# Side-chain recognition between a nanobody and an Immunity protein 35 domain

The target was an Immunity protein 35 domain-containing protein from Actinoallomurus.

Target sequence: MFQDGFPASGFGNTIQTGESVTAHLEALAERLREEGWYAQVIVSEGQAALLRVVNPLAPPLNDDLSLRQDQAGLWWFCWSFGDRIAHVDNLDIAAARITQVLGYPER

Starting nanobody, numbered sequentially along its chain: EVQLVESGGGLVQPGRSLTLSCAASGFPVSEWYMGWYRQAPGKQRELVAAIVDDVIGYADSVKGRFTISRDNAKNSIYLQMNSLRPEDTALYYCAASELDDLDYGYWGQGTQVTVSS

Predicted complex (target, then binder):
């Protein structure tokens, strides 16, 4: 078992686990709830915060989103599988791309 | 053991109302995805209404006529069905899923609703 291929990458991606990460996820959660999504920020001790998104009309269409920083230092909302969704300041773009992947949550 | 027991189905005339109930045991309805689905003969099972936390969703065909609700003290969900139409005729199922495992659903045995003149 090889646990550490890149020591800097294992430690350099420690996100600020404070209020700014949770605040970005909560802003997206509120934006999504306005359109009928189930969206809940999950905070677990010792783990980075996640945003659980569920299409209530198609519950297998769900994902736990994360915040990740790119090499240029910019913050992104990301899918659980790592692909980027949108920069954290672009809530409307994030919501649109989430809808393209998880379907429309009708009210 | 997770169990879902539906009740309240029956034969009614078009334009009338029915209330379906689903009593759940083995888990708290307040913490799970809960939904009503229906299946007419020869058709696929389709979502009618769902509730998770404080978010509610309805299929387009029932919006404005049906209302889902939840009573945490009775660990139950309900479906108020108003202005019933013959196309609402179906076997209605209560369904539930943990938020950690939304690919797996628990189902009741269903309650028949028949809307006919």
């Amino acid at each position: 078992m090889f646990q550490d291929g890149f020591p800097a990458s294992g430690f350099g991606n420690t996100i600020q686990t404070g209020e700014s990460v949770t605040a970005h996820l909560e802003a997206l959660a509120e934006r999504l709830r306005e359109e009928g999504w189930y969206a809940q920020v999950i905070v677990s001790e010792g783990q980075a915060a996640l945003l659980r998104v569920v299409n209530p009309l198609a519950p297998p269409l769900n994902d736990d989103l994360s915040l990740r920083q790119d090499q240029a230092g910019l913050w992104w909302f990301c899918w659980s599988f790592g692909d980027r969704i949108a920069h954290v300041d672009n809530l409307d773009i994030a919501a649109a791309r989430i809808t393209q992947v998880l379907g429309y949550p009708e009210r | 053991e997770v169990q879902l027991v539906e009740s309240g189905g029956g034969l009614v005339q078009p334009g009338r109302s029915l209330t379906l109930s689903c009593a759940a045991s083995g888990f708290p309805v307040s913490e799970w995805y809960m939904g009503w689905y229906r299946q007419a003969p020869g058709k696929q099972r389709e979502l009618v209404a769902a509730i998770v936390d404080d978010v509610i969703g309805y299929a387009d065909s029932v919006k404005g006529r049906f209302t889902i609700s939840r009573d945490n003290a009775k660990n139950s969900i309900y479906l108020q069905m108003n202005s019933l139409r013959p196309e609402d005729t179906a076997l209605y199922y209560c369904a539930a899923s943990e938020l950690d495992d939304l690919d797996y659903g628990y189902w009741g045995q269903g309650t028949q609703v028949t809307v006919s003149s």

All structures and outcomes described here were computed, and none was tested by experiment.

## CDR2, CDR3 and the target's strands

G57A+L102F in the binder produced looser predicted binding than the starting design, which remained the incumbent. Binder G57, in CDR2, had only grazed target L57, while binder L102, in CDR3, had rested against target V54, P59 and N62. The variant could not be placed reliably on the target. Both substitutions added bulk, and this comparison alone could not apportion the loss between them.

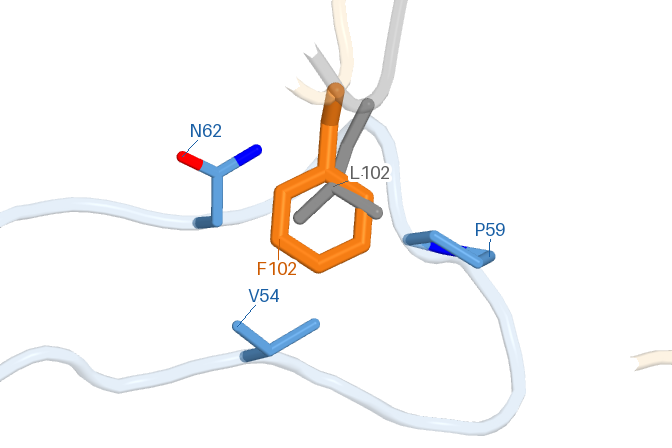
Binder L102F is shown with the old side chain in gray, the new one in orange, and target V54, P59 and N62 in blue. Only one of the repeated predictions is pictured each time, with dashes for its possible hydrogen bonds; the text follows the consensus of the predictions, so the two can differ.

V52I was evaluated for its effect on binding, and the prediction was favorable. Valine at this CDR2 position had reached only target Y38, whereas isoleucine also met target V54 and P56. Isoleucine keeps the branching of valine and adds one carbon, which probably let it cover more of this nonpolar patch. Although binder K63 lost its hydrogen bond to the backbone of target R107, the variant became the incumbent.

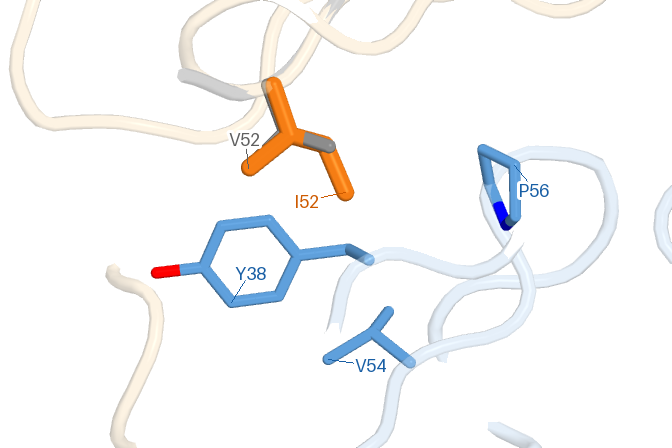
Binder V52I is shown with target Y38, V54 and P56.

The L102V variant was predicted to bind far less avidly than the incumbent. Leucine had spanned target V54, P59 and N62, and with valine no dependable bound arrangement emerged. Both residues are hydrophobic, but valine is shorter and branches closer to the backbone, so the site appeared to require a particular reach and shape as well as nonpolar character.

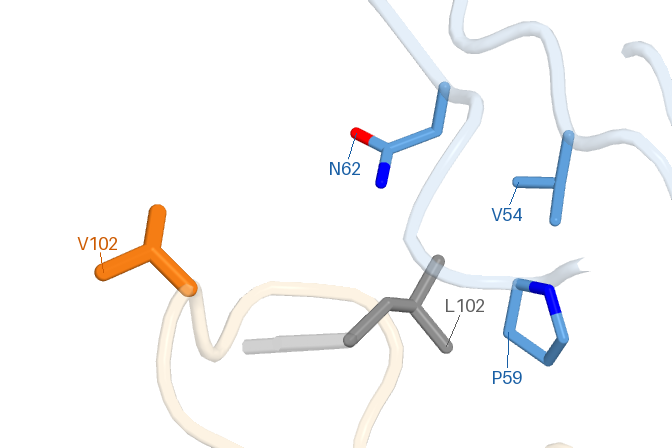
Binder L102V, laid onto the earlier design's pose, is shown with target V54, P59 and N62.

The D100M variant, built from the incumbent, was modelled as much the weaker binder. Binder D100, in CDR3, had been in marginal contact with target R52, and the methionine variant had no well-defined position on the target. So slight a contact did not readily explain so large a loss, although removing a negative charge near an arginine may have cost electrostatic attraction.

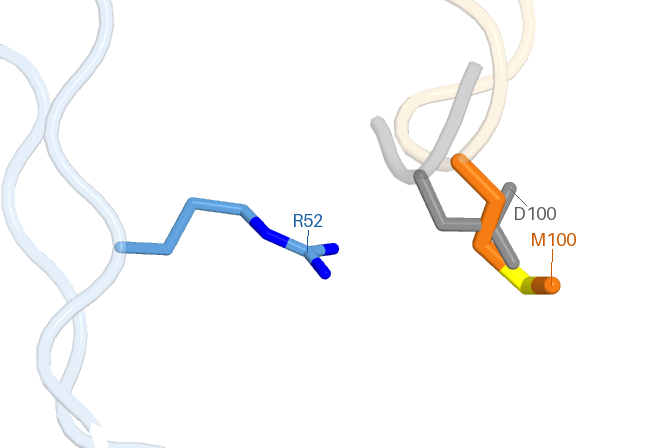
Binder D100M is shown with target R52.

## Around the target's proline-rich loop

For Y33W, the computed effect on binding was favorable, and the substitution joined V52I in the incumbent. Tyrosine at this CDR1 position had formed a hydrogen bond to the backbone of target P56 and lain against target P56 and P59. Tryptophan kept the hydrogen bond and the packing with P59, though not that with P56. The contacts alone therefore did not account for the gain. The broader indole may have offered a better face to the proline ring while still supplying a hydrogen-bond donor.

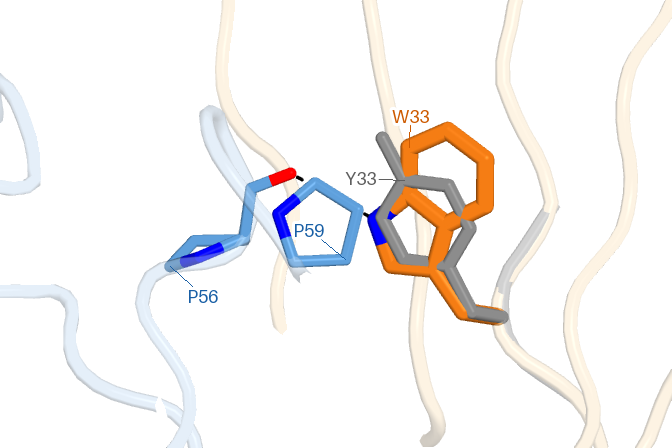
Binder Y33W is shown with target P56 and P59.

A50V+L102K produced far looser predicted binding than the incumbent. Binder A50, in CDR2, had lightly brushed target P56 and L57, and binder L102 had occupied its patch at target V54, P59 and N62. No trustworthy complex was obtained for the variant. Lysine would bring a charge to a largely nonpolar surface, and valine might crowd the space beside the target loop, so either or both could have been responsible.

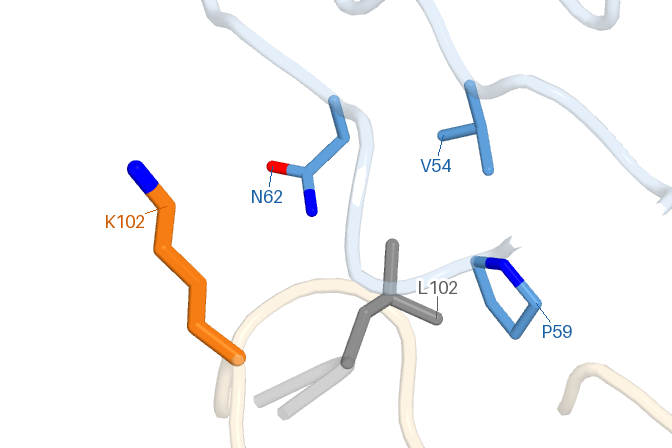
Binder L102K, laid onto the earlier design's pose, is shown with target V54, P59 and N62.

D103S+Y104H was assessed next, and the prediction was strongly unfavorable. In CDR3, binder D103 had scarcely reached target P60, and binder Y104 had made no consistent contact, yet the variant's placement became uncertain. Direct contacts did not explain this. One or both residues may have helped to hold CDR3 in the shape that presented L102 to the target.

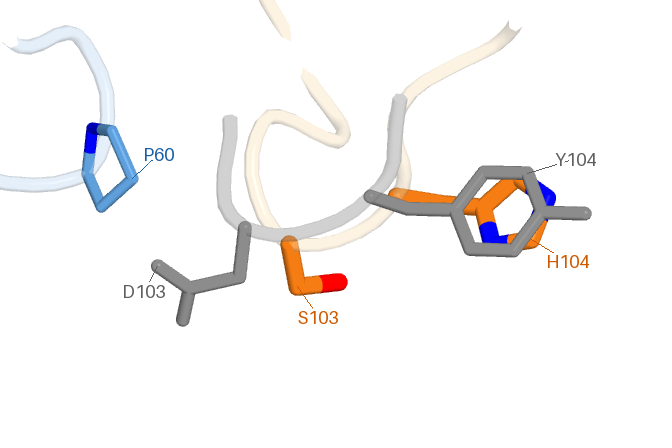
Binder D103S+Y104H, laid onto the earlier design's pose, is shown with target P60.

The W33F variant was expected to bind less avidly than the incumbent. Phenylalanine still lay against target P59, but its ring has no donor, and the hydrogen bond to the backbone of target P56 disappeared. Added contacts of binder I52 with target P56 and of binder D60 with target R107 did not compensate. The three aromatics tried here suggested that the position was best served by a broad ring combined with a donor.

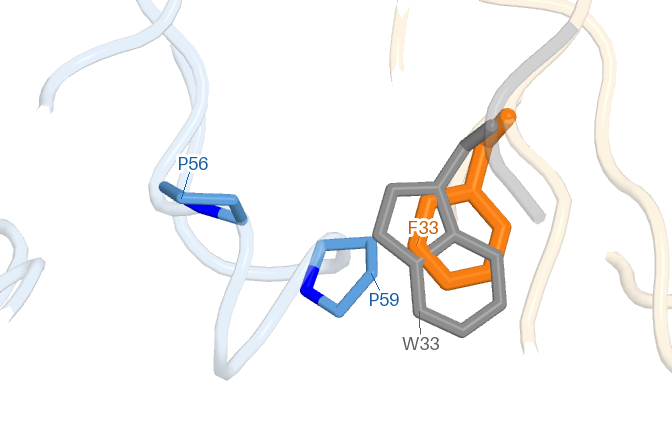
Binder W33F is shown with target P56 and P59.

## CDR2 and CDR3 beside target L57 and P59

The Y58F variant was modelled as neither appreciably stronger nor weaker than the incumbent. Binder Y58, in CDR2, had skimmed target L57 and E106, and phenylalanine retained only the faint contact with L57. The hydroxyl group seemed to contribute little at this peripheral position, and the incumbent kept its tyrosine.

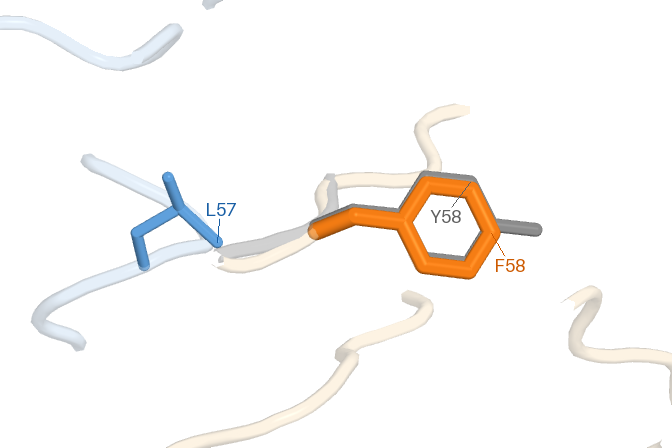
Binder Y58F is shown with target L57.

For G57A+G105F, the predicted effect on binding was favorable, and both substitutions were carried forward. Where binder G57 had hardly met target L57, alanine settled against target P56 and L57. In CDR3, binder G105 had lacked a stable contact, and phenylalanine now covered target P59 and P60. Binder D60, in the framework, also gained contact with target R107.

Each substitution put nonpolar surface against the target loop, and replacing glycine may also have steadied the backbone, but neither could be credited alone. Because G57A was tolerated here, L102F became the likelier cause of the loss with G57A+L102F, although the backgrounds differed.

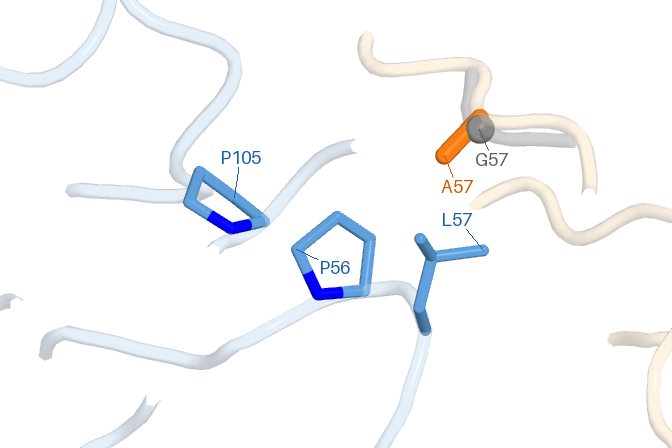
Binder G57A is shown with target P56, L57 and P105.

L102D, compared with the new incumbent, produced far looser computed binding. Aspartate kept none of leucine's contacts with target V54, P59 and N62 and found no lasting replacement. Binder L99 took up contact with target V54 and P59, while the incumbent's salt bridge from binder D100 to target R52 was lost, as was the contact of binder V55 with target W37. A short carboxylate is costly to bury against valine and proline, and CDR3 appeared to have rearranged in response.

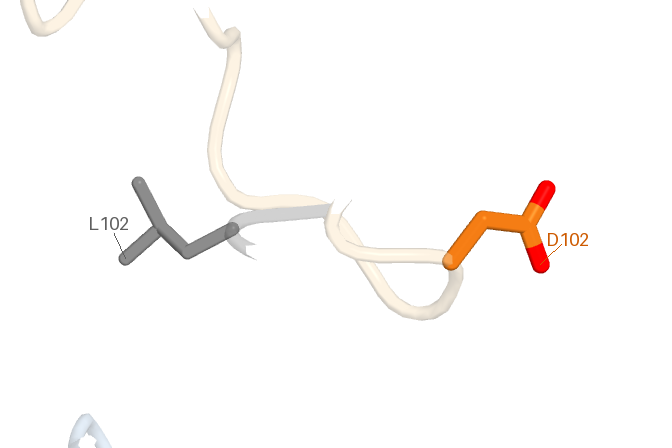
Binder L102D is shown with the old binder laid onto the new pose and no target residue close enough to draw.

F105Y was evaluated against the incumbent, and the prediction was unfavorable. Tyrosine lay against target P59 and P60 as phenylalanine had, and binder I52 even regained a contact with target V54 that had lapsed. The contacts thus gave no clear reason for the decline. Possibly the added hydroxyl was partly shielded from water without finding a hydrogen-bond partner.

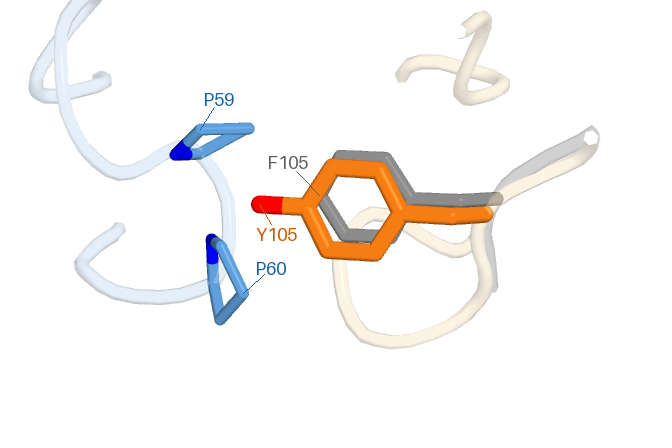
Binder F105Y is shown with target P59 and P60.

The Y58F variant, made again with binder A57 and F105 present, was expected to bind about as well as the incumbent. Tyrosine now lay at the fringe of target L57 and R107, and phenylalanine grazed only L57. A neutral result in both backgrounds supported the view that the hydroxyl was dispensable, and the substitution was again left out.

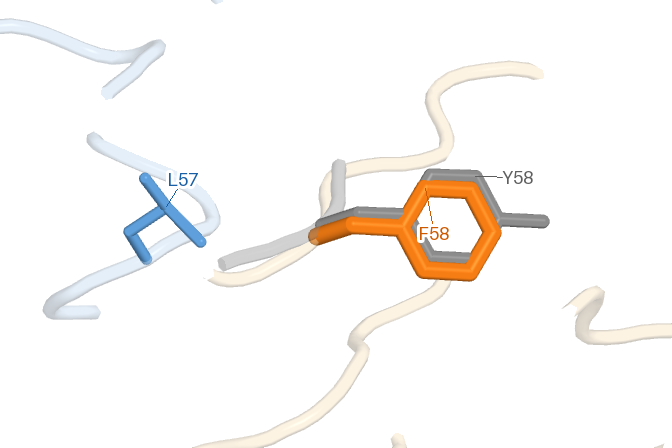
Binder Y58F is shown beside target L57.

## The surface around target Y38 and V54

The I52W+V55Q variant, built from the incumbent, was predicted to be by far the weaker binder. In CDR2, binder I52 had leaned on target Y38, and binder V55 on target W37, Y38 and P56. The variant gave no reliable binding geometry. Tryptophan may have been too large for the space, and glutamine too polar and flexible for a patch of aromatic and proline rings, but their effects were not separated.

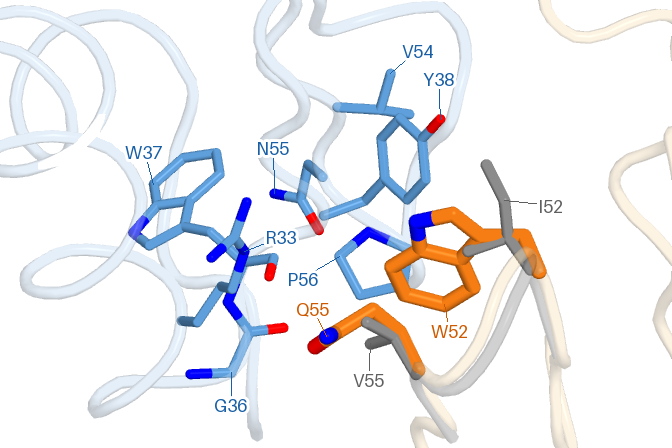
Binder I52W+V55Q, laid onto the earlier design's pose, is shown with target residues including W37, Y38, V54 and P56.

For L102G, the modelled effect on binding was strongly unfavorable. Removing the side chain abolished its contacts with target V54, P59 and N62. As with aspartate, binder L99 came against target V54 and P59 without making up the deficit. Since glycine introduced no charge, losing the leucine packing seemed sufficient to do serious harm, although extra loop flexibility may have contributed.

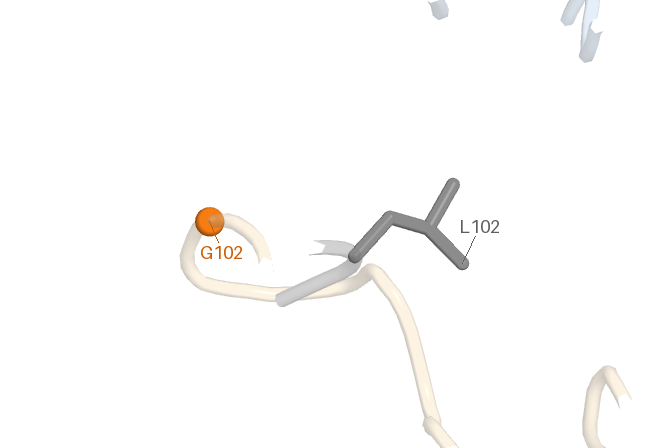
Binder L102G is shown with the old binder laid onto the new pose and no target residue near enough to appear.

I52M produced looser predicted binding than the incumbent. Methionine kept the contact with target Y38 and extended to target V54, but binder V55 lost touch with target W37. The longer, more flexible chain may have disturbed its neighbor or been costlier to fix in place. Of the side chains tried here, isoleucine appeared to balance reach and compactness best.

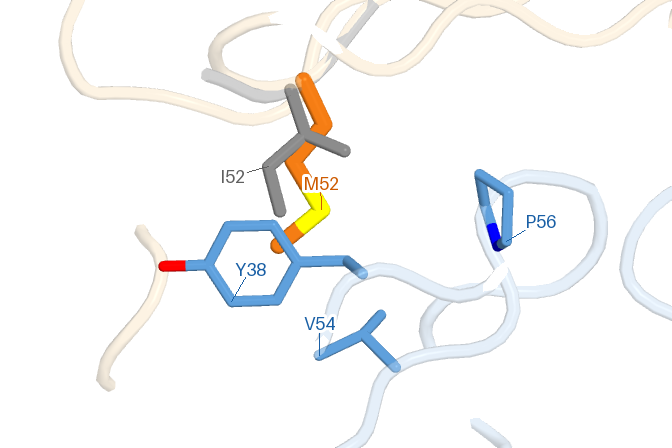
Binder I52M is shown with target Y38, V54 and P56.

## The interface as a whole

The best design carried Y33W+V52I+G57A+G105F. It was predicted to bind far better than the starting nanobody, and its interface was modelled with confidence.

Final sequence: EVQLVESGGGLVQPGRSLTLSCAASGFPVSEWWMGWYRQAPGKQRELVAAIIDDVIAYADSVKGRFTISRDNAKNSIYLQMNSLRPEDTALYYCAASELDDLDYFYWGQGTQVTVSS

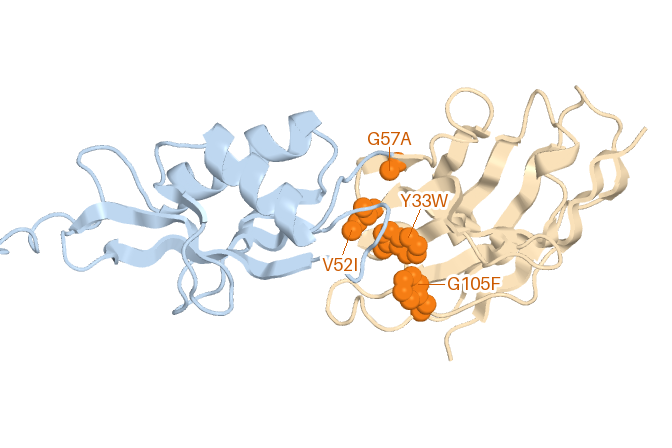
The final complex is shown with the target in pale blue, the binder in pale orange, and the side chains that differ from the start as orange spheres.

The predictions favored a binder that covered the target loop from P56 to P60, and the adjoining strands, with closely fitted nonpolar side chains. Binder position 102 called for leucine against target V54, P59 and N62. Valine, aspartate and glycine were each strongly disfavored there, and variants carrying phenylalanine or lysine alongside another substitution also lost ground. Binder position 33 did best with tryptophan, which both met target P59 and hydrogen-bonded to the backbone of target P56, and position 52 did best with isoleucine against target Y38. A small alanine at binder position 57 and a phenylalanine at 105 were favored as a pair, with tyrosine a poorer choice at 105.

Around this core, binder L47 met target L57, binder D53 and V55 met target Y38, and binder D60 met target R107. The predictions favored keeping the acidic binder D100 opposite target R52, while binder position 58 accepted tyrosine or phenylalanine. They argued against shortening or charging binder L102, removing the donor at 33, placing methionine at 52, and making the paired changes I52W+V55Q or D103S+Y104H, even though the latter pair lay mostly clear of the target.